Shaping a minibinder against a DUF1488 domain protein

A surface that mixes charged side chains with aromatic rings poses an awkward chemical problem. A partner must displace water to cover the rings, yet stripping water from nearby charges is costly. The target here, a DUF1488 domain-containing protein from Paraburkholderia, presented such a site. All structures and outcomes below were computed rather than measured, so they are plausible but untested predictions.

The target sequence was: MEKPEFEPQILASRQGVSFRLVRGQTLVECVITTAALEAHFWLEDRADDLRILRTFRDGYSRIRAIAERKLLAHLGARVELTPDDFGRH

The starting binder, a helical miniprotein of 91 residues, was: ERRFAEMSREELEEEFDALFREVRRLERRAERLGASEEVRIDIRSLRRMVRSWEDFVEETGPEDEGYEAYLTSAQPMFYIVLRRVRRALAQ

Computed backbone of the complex, before any changes:
Amino acid sequence: MEKPEFEPQILASRQGVSFRLVRGQTLVECVITTAALEAHFWLEDRADDLRILRTFRDGYSRIRAIAERKLLAHLGARVELTPDDFGRH
Amino acid sequence: ERRFAEMSREELEEEFDALFREVRRLERRAERLGASEEVRIDIRSLRRMVRSWEDFVEETGPEDEGYEAYLTSAQPMFYIVLRRVRRALAQ
Repeated sequence: MEKPEFEPQILASRQGVSFRLVRGQTLVECVITTAALEAHFWLEDRADDLRILRTFRDGYSRIRAIAERKLLAHLGARVELTPDDFGRH
Repeated sequence: ERRFAEMSREELEEEFDALFREVRRLERRAERLGASEEVRIDIRSLRRMVRSWEDFVEETGPEDEGYEAYLTSAQPMFYIVLRRVRRALAQ
């Protein structure tokens, strides 16, 4: 099972989960919005912090794959994953 | 396990029906055993996944953009959660 190298954290706003990717020797700061977790990873409305993090960890392999693809398409230092980054779009 | 994206619509319908029955069996077993809240939440997630897939394939076909990507992205998470639930209920 694929696991994050760094501990994911819920943003203070609770609007997303932050995590990090390693690209070569550089750390890339990433966020996946709770809207994306709700839309594509079956997170329930009003989930507590533990359920949000569990959902993130259960879906991490796909989340990482999409984040890496988005990073390749953009030269920024940060990646934000929203509902539009998953599924049929 | 076989990839959803490689199945015909008829095969997917049969597979989802079988997965739904398995989730229902796990749900009944969890009730009998007094399973933890985390296990019950996981089972509810499995049920929601199968239902969303049933709705998706009813409304969407292989010719539609994003069909294969959707089925490919959903499957691994389901089996991660399913295996965790099975392990919790076997002991």

Each step made one replacement in the parent, meaning the best design so far, and was judged against it.

The first step, S73D, replaced a serine on the binder's third helix that rested against target Arg62. The variant was predicted to bind better and became the parent. Asp73 lay against the same arginine. No salt bridge appeared, but a negative charge near the positive guanidinium group probably helped.

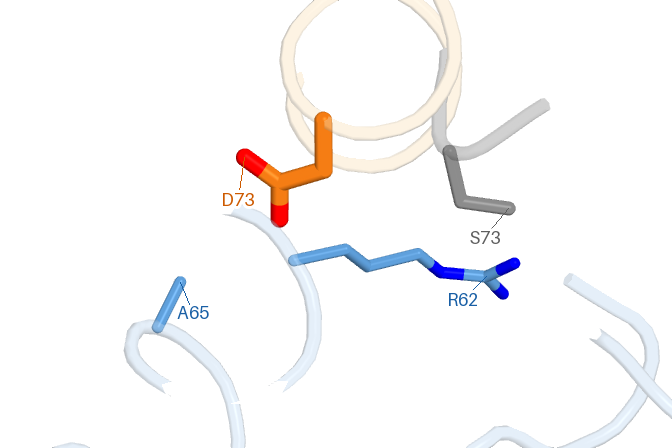
S73D beside target Arg62 and Ala65, with the old side chain in gray, the new one in orange and target residues in blue. Here and below, any dashes link polar atoms that lie close in one sampled model; some don't hold up in repeat predictions, and the text doesn't count them.

Y70I exchanged a third-helix tyrosine that contacted target His89 for isoleucine. Predicted binding was worse, and the tyrosine stayed. Ile70 only grazed target Arg88, suggesting that a shorter, branched side chain could not cover the surface the ring had reached.

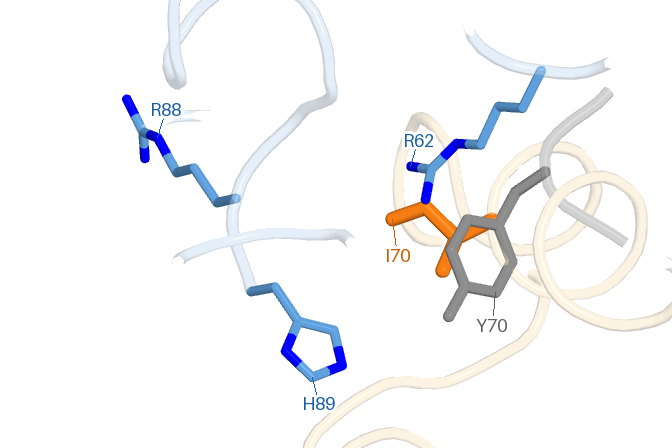
Y70I with target Arg62, Arg88 and His89.

In a binder loop, E65D shortened a glutamate that had no consistent contact with the target. The variant was predicted to bind about as well as the parent and was not kept. Asp65 merely brushed target Arg88, so there was apparently little to gain or lose.

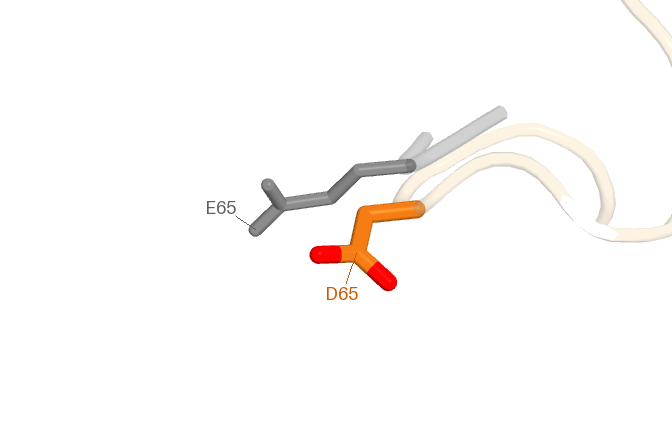
E65D, with no target residue near enough to be drawn.

A74T enlarged an alanine on the binder's third helix. It had touched target Trp42 in the starting design but had no stable contact in the parent. This variant was predicted to bind far better and was carried forward. Thr74 nestled against target Trp42 and Arg62, probably filling space that alanine had left open.

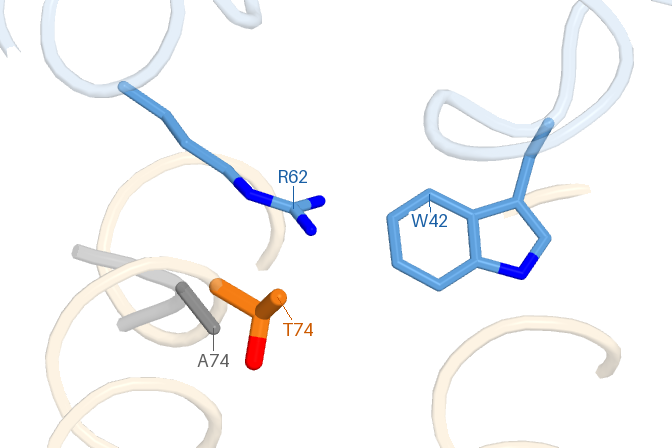
A74T near target Trp42 and Arg62.

One helical turn along, M77F replaced a methionine lying against target Phe41, Trp42 and Asp58. The model predicted far worse binding, so methionine was retained. Phe77 kept those neighbors and added target Gly59, but binder Val81 lost its contact with Asp58. A rigid ring may have propped the surfaces apart where flexible methionine could adapt.

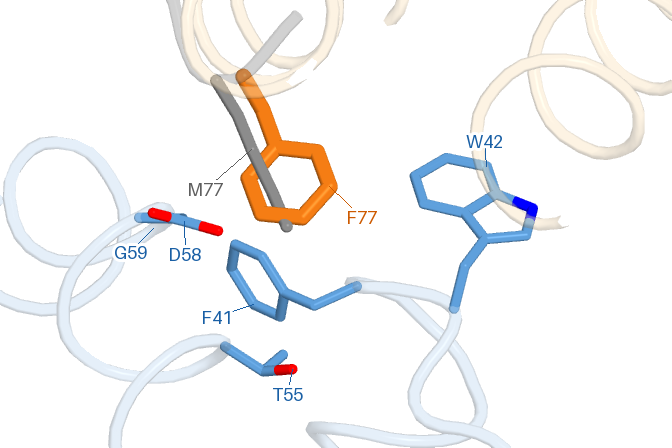
M77F among target Phe41, Trp42, Thr55, Asp58 and Gly59.

On the binder's second helix, E38W put tryptophan in place of a glutamate that formed a salt bridge with target Arg54. It was predicted to bind worse and was set aside. Trp38 lay across target Leu50, Arg51 and Arg54, while binder Ile41 parted from target Arg51 and binder Tyr70 from target His89. The new packing apparently did not repay the loss of these contacts and the charge pair.

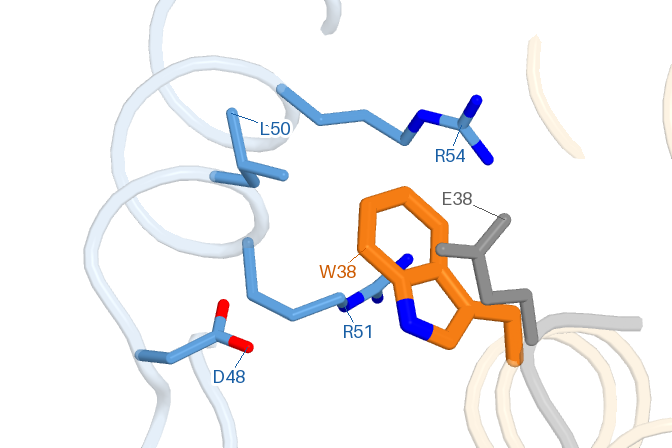
E38W with target Asp48, Leu50, Arg51 and Arg54.

D42N converted a second-helix aspartate, which formed a salt bridge with target Arg51, to its amide. Predicted binding became far worse, and the parent stood. The variant could not be placed reliably on the target. Since asparagine is nearly the same size as aspartate, the missing charge was the likely cause.

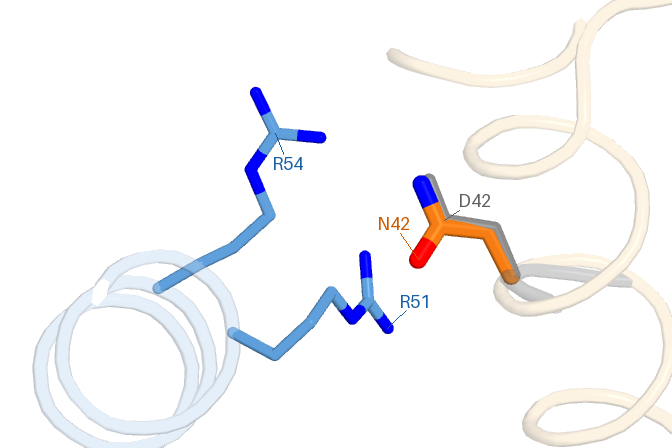
D42N laid onto the parent's pose, near target Arg51 and Arg54.

R84A trimmed a third-helix arginine that formed a salt bridge with target Asp58 but also leaned on the like-charged target Arg54. The variant was predicted to bind far worse and was dropped. No trustworthy arrangement of the complex emerged. The arginine's salt bridge and packing presumably outweighed any repulsion.

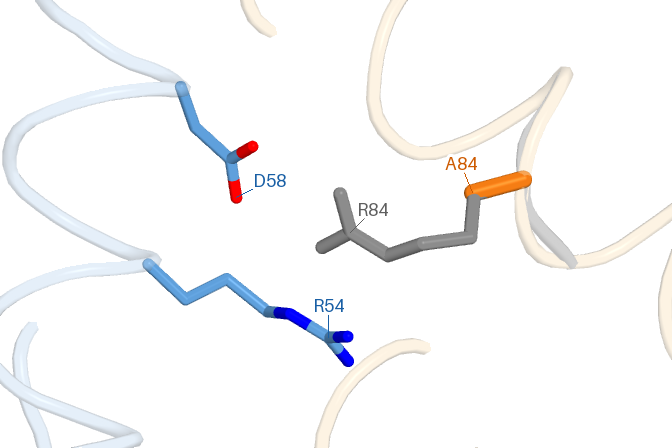
R84A superimposed on the parent's pose, with target Arg54 and Asp58.

With D42F, the binder aspartate paired with target Arg51 became a phenylalanine. The prediction was for far worse binding, and aspartate remained. The model could not settle on a bound position. Aromatic rings can stack against arginine, but this result and the asparagine one together suggested a need for negative charge.

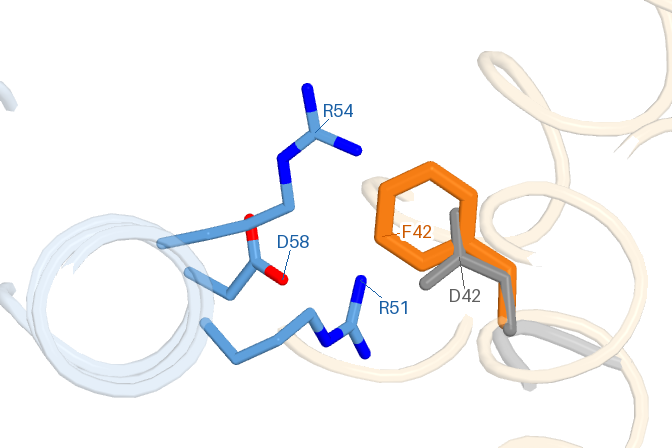
D42F laid onto the parent's pose, beside target Arg51, Arg54 and Asp58.

P76R replaced a third-helix proline that only skimmed target Ser61. This design was predicted to bind better and became the new parent. Arg76 lay against Ser61 and hydrogen-bonded to it, and binder Tyr70 gained a contact with target Arg62. The longer polar side chain probably helped, as may the removal of proline, which lacks the backbone NH used in helical hydrogen bonds.

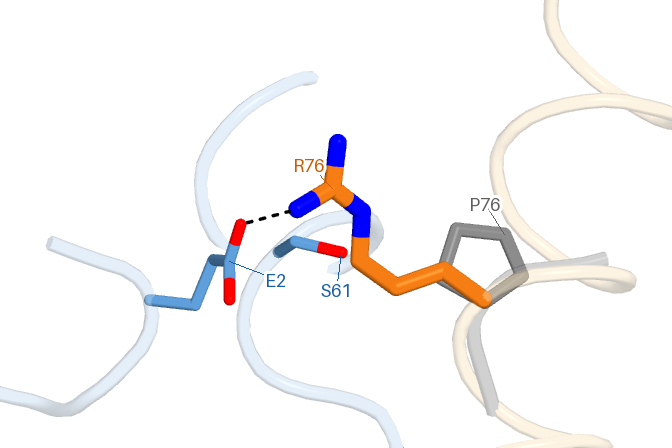
P76R with target Glu2 and Ser61.

D73R reversed the charge of the binder aspartate resting on target Arg62. The variant was predicted to bind far worse and was discarded. Its placement was too uncertain to read contacts from. Still, the preference for aspartate over both serine and arginine fitted an electrostatic response to Arg62, although bulk may also have mattered.

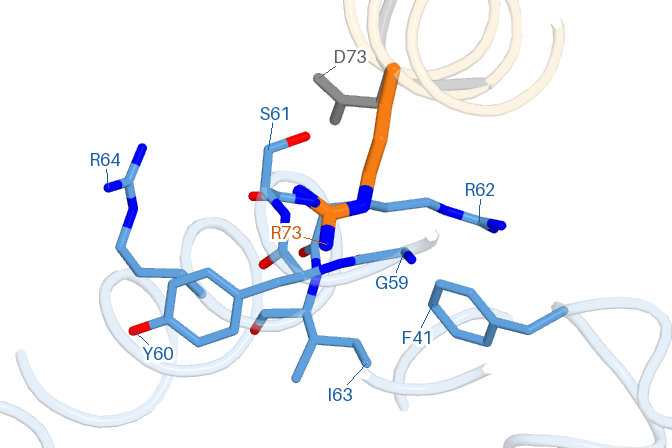
D73R on the parent's pose, with target Phe41 and the stretch from Gly59 to Arg64.

Y70Q substituted glutamine for the binder tyrosine, which now touched both target Arg62 and His89. Far worse binding was predicted, so the parent was unchanged. Gln70 made only glancing contact with Arg62, and the hydrogen bond between binder Ser52 and target Trp42 disappeared. As neither isoleucine nor glutamine had matched tyrosine, its broad ring seemed to matter.

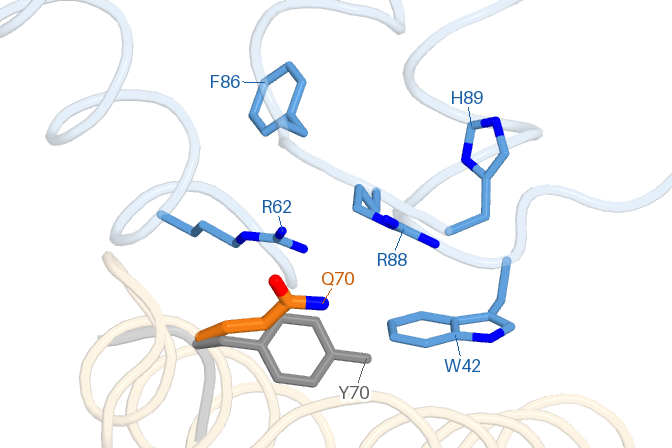
Y70Q among target Trp42, Arg62, Phe86, Arg88 and His89.

R84W replaced the binder arginine that paired with target Asp58, touched target Arg54 and sat near the positive charge of target Arg51. It was predicted to bind far worse, and arginine stayed. The model gave no dependable complex. With small and large neutral residues both disfavored, the salt bridge was probably the important feature.

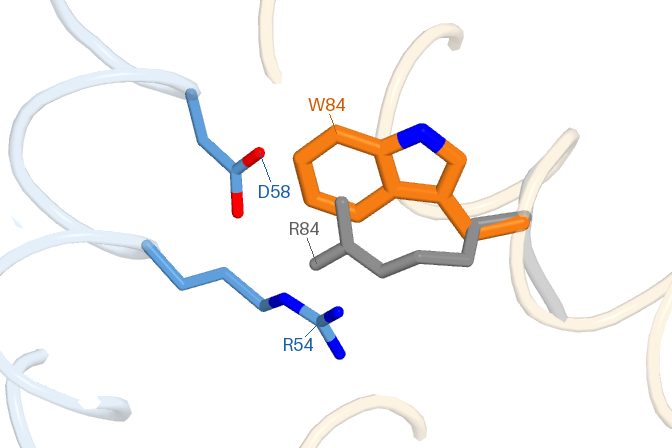
R84W laid onto the parent's pose, with target Arg54 and Asp58.

R76E reversed the charge of the binder arginine that touched and hydrogen-bonded to target Ser61. Predicted binding was essentially unchanged, and the parent was kept. Glu76 also hydrogen-bonded to Ser61. The earlier gain here therefore probably came from polar reach or the loss of proline, whatever the sign of the charge.

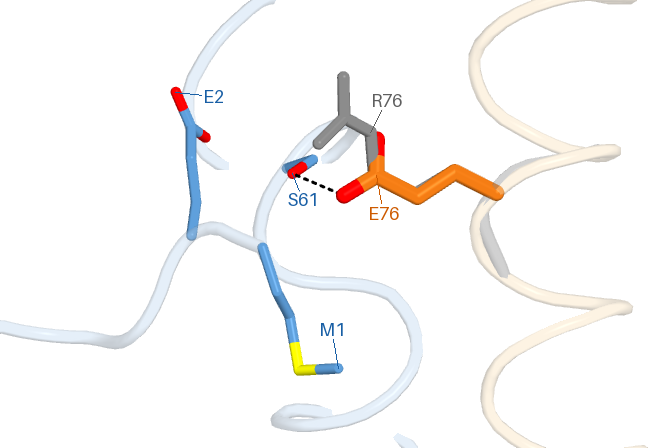
R76E near target Met1, Glu2 and Ser61.

G66L added a side chain to a binder loop glycine that lightly brushed target His89. The variant was predicted to bind about equally well and was not adopted. Leu66 scarcely reached target Arg69, while binder Glu59 gained a hydrogen bond to His89. The contacts did not explain why that bond brought no benefit.

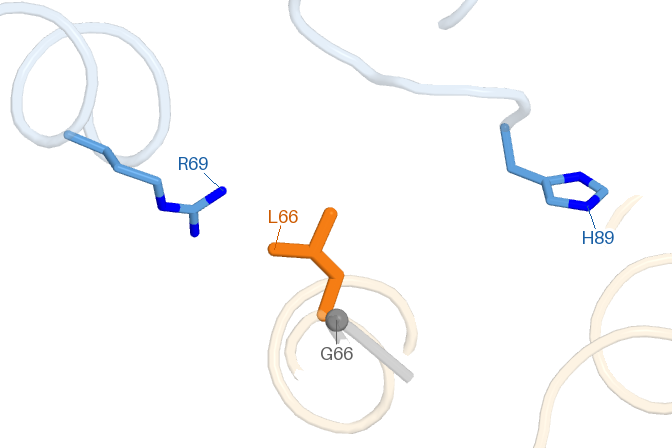
G66L with target Arg69 and His89.

E38W was then tried in the parent carrying Arg76, where binder Glu38 still formed its salt bridge with target Arg54. This time the variant was predicted to bind far worse, and it was not kept. Trp38 again met target Leu50, Arg51 and Arg54, and the binder shifted on the target. The salt bridge may have helped to hold the two in register.

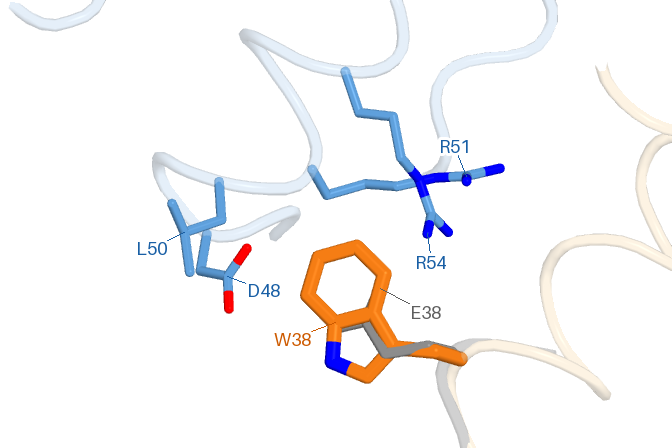
E38W beside target Asp48, Leu50, Arg51 and Arg54.

T74V swapped a hydroxyl for a methyl group in the binder threonine touching target Trp42. The model predicted worse binding, and threonine was retained. Val74 still touched Trp42, so the contacts did not explain the difference. With alanine and valine both behind threonine, size and polarity may each have contributed.

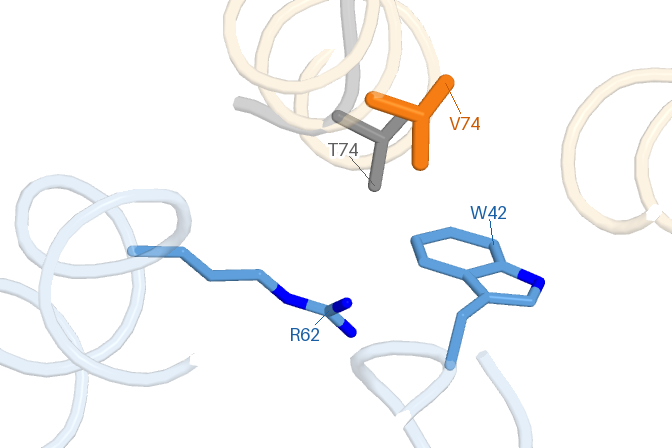
T74V beside target Trp42 and Arg62.

E38Q turned the binder glutamate paired with target Arg54 into its similarly sized amide. It was predicted to bind far worse, and glutamate remained. No reliable bound position was found. Together with the tryptophan results, this pointed to a need for the charge itself.

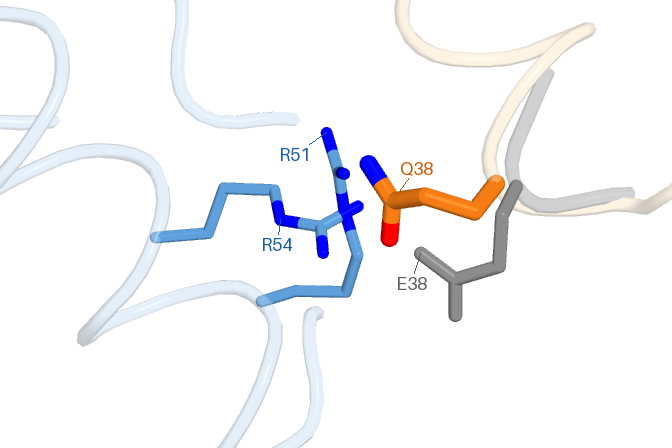
E38Q laid onto the parent's pose, near target Arg51 and Arg54.

The best design carried S73D, A74T and P76R. It was predicted to bind far better than the start, with a confidently modelled interface.

Its sequence was: ERRFAEMSREELEEEFDALFREVRRLERRAERLGASEEVRIDIRSLRRMVRSWEDFVEETGPEDEGYEAYLTDTQRMFYIVLRRVRRALAQ

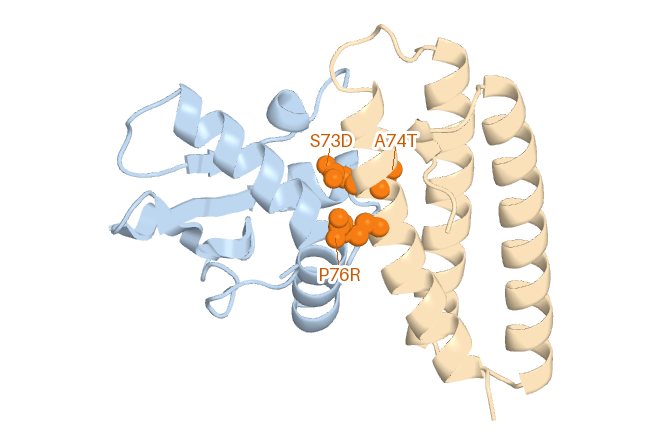
The final complex, with the target pale blue, the binder pale orange and the side chains that differ from the start as orange spheres.

Overall, the predictions favored a binder that complemented this target's charges: Glu38 and Asp42 facing target Arg54 and Arg51, Asp73 beside target Arg62, and Arg84 paired with target Asp58. They also favored closely fitted packing, with Thr74 and flexible Met77 against target Trp42, and the ring of Tyr70 against target Arg62 and His89. Binder position 76 accepted a long polar side chain of either charge, while loop positions 65 and 66 were indifferent to the replacements tried. The predictions argued against neutral residues at binder positions 38, 42 and 84, a positive charge at 73, alanine or valine at 74, proline at 76, a rigid ring at 77, and giving up the ring at 70.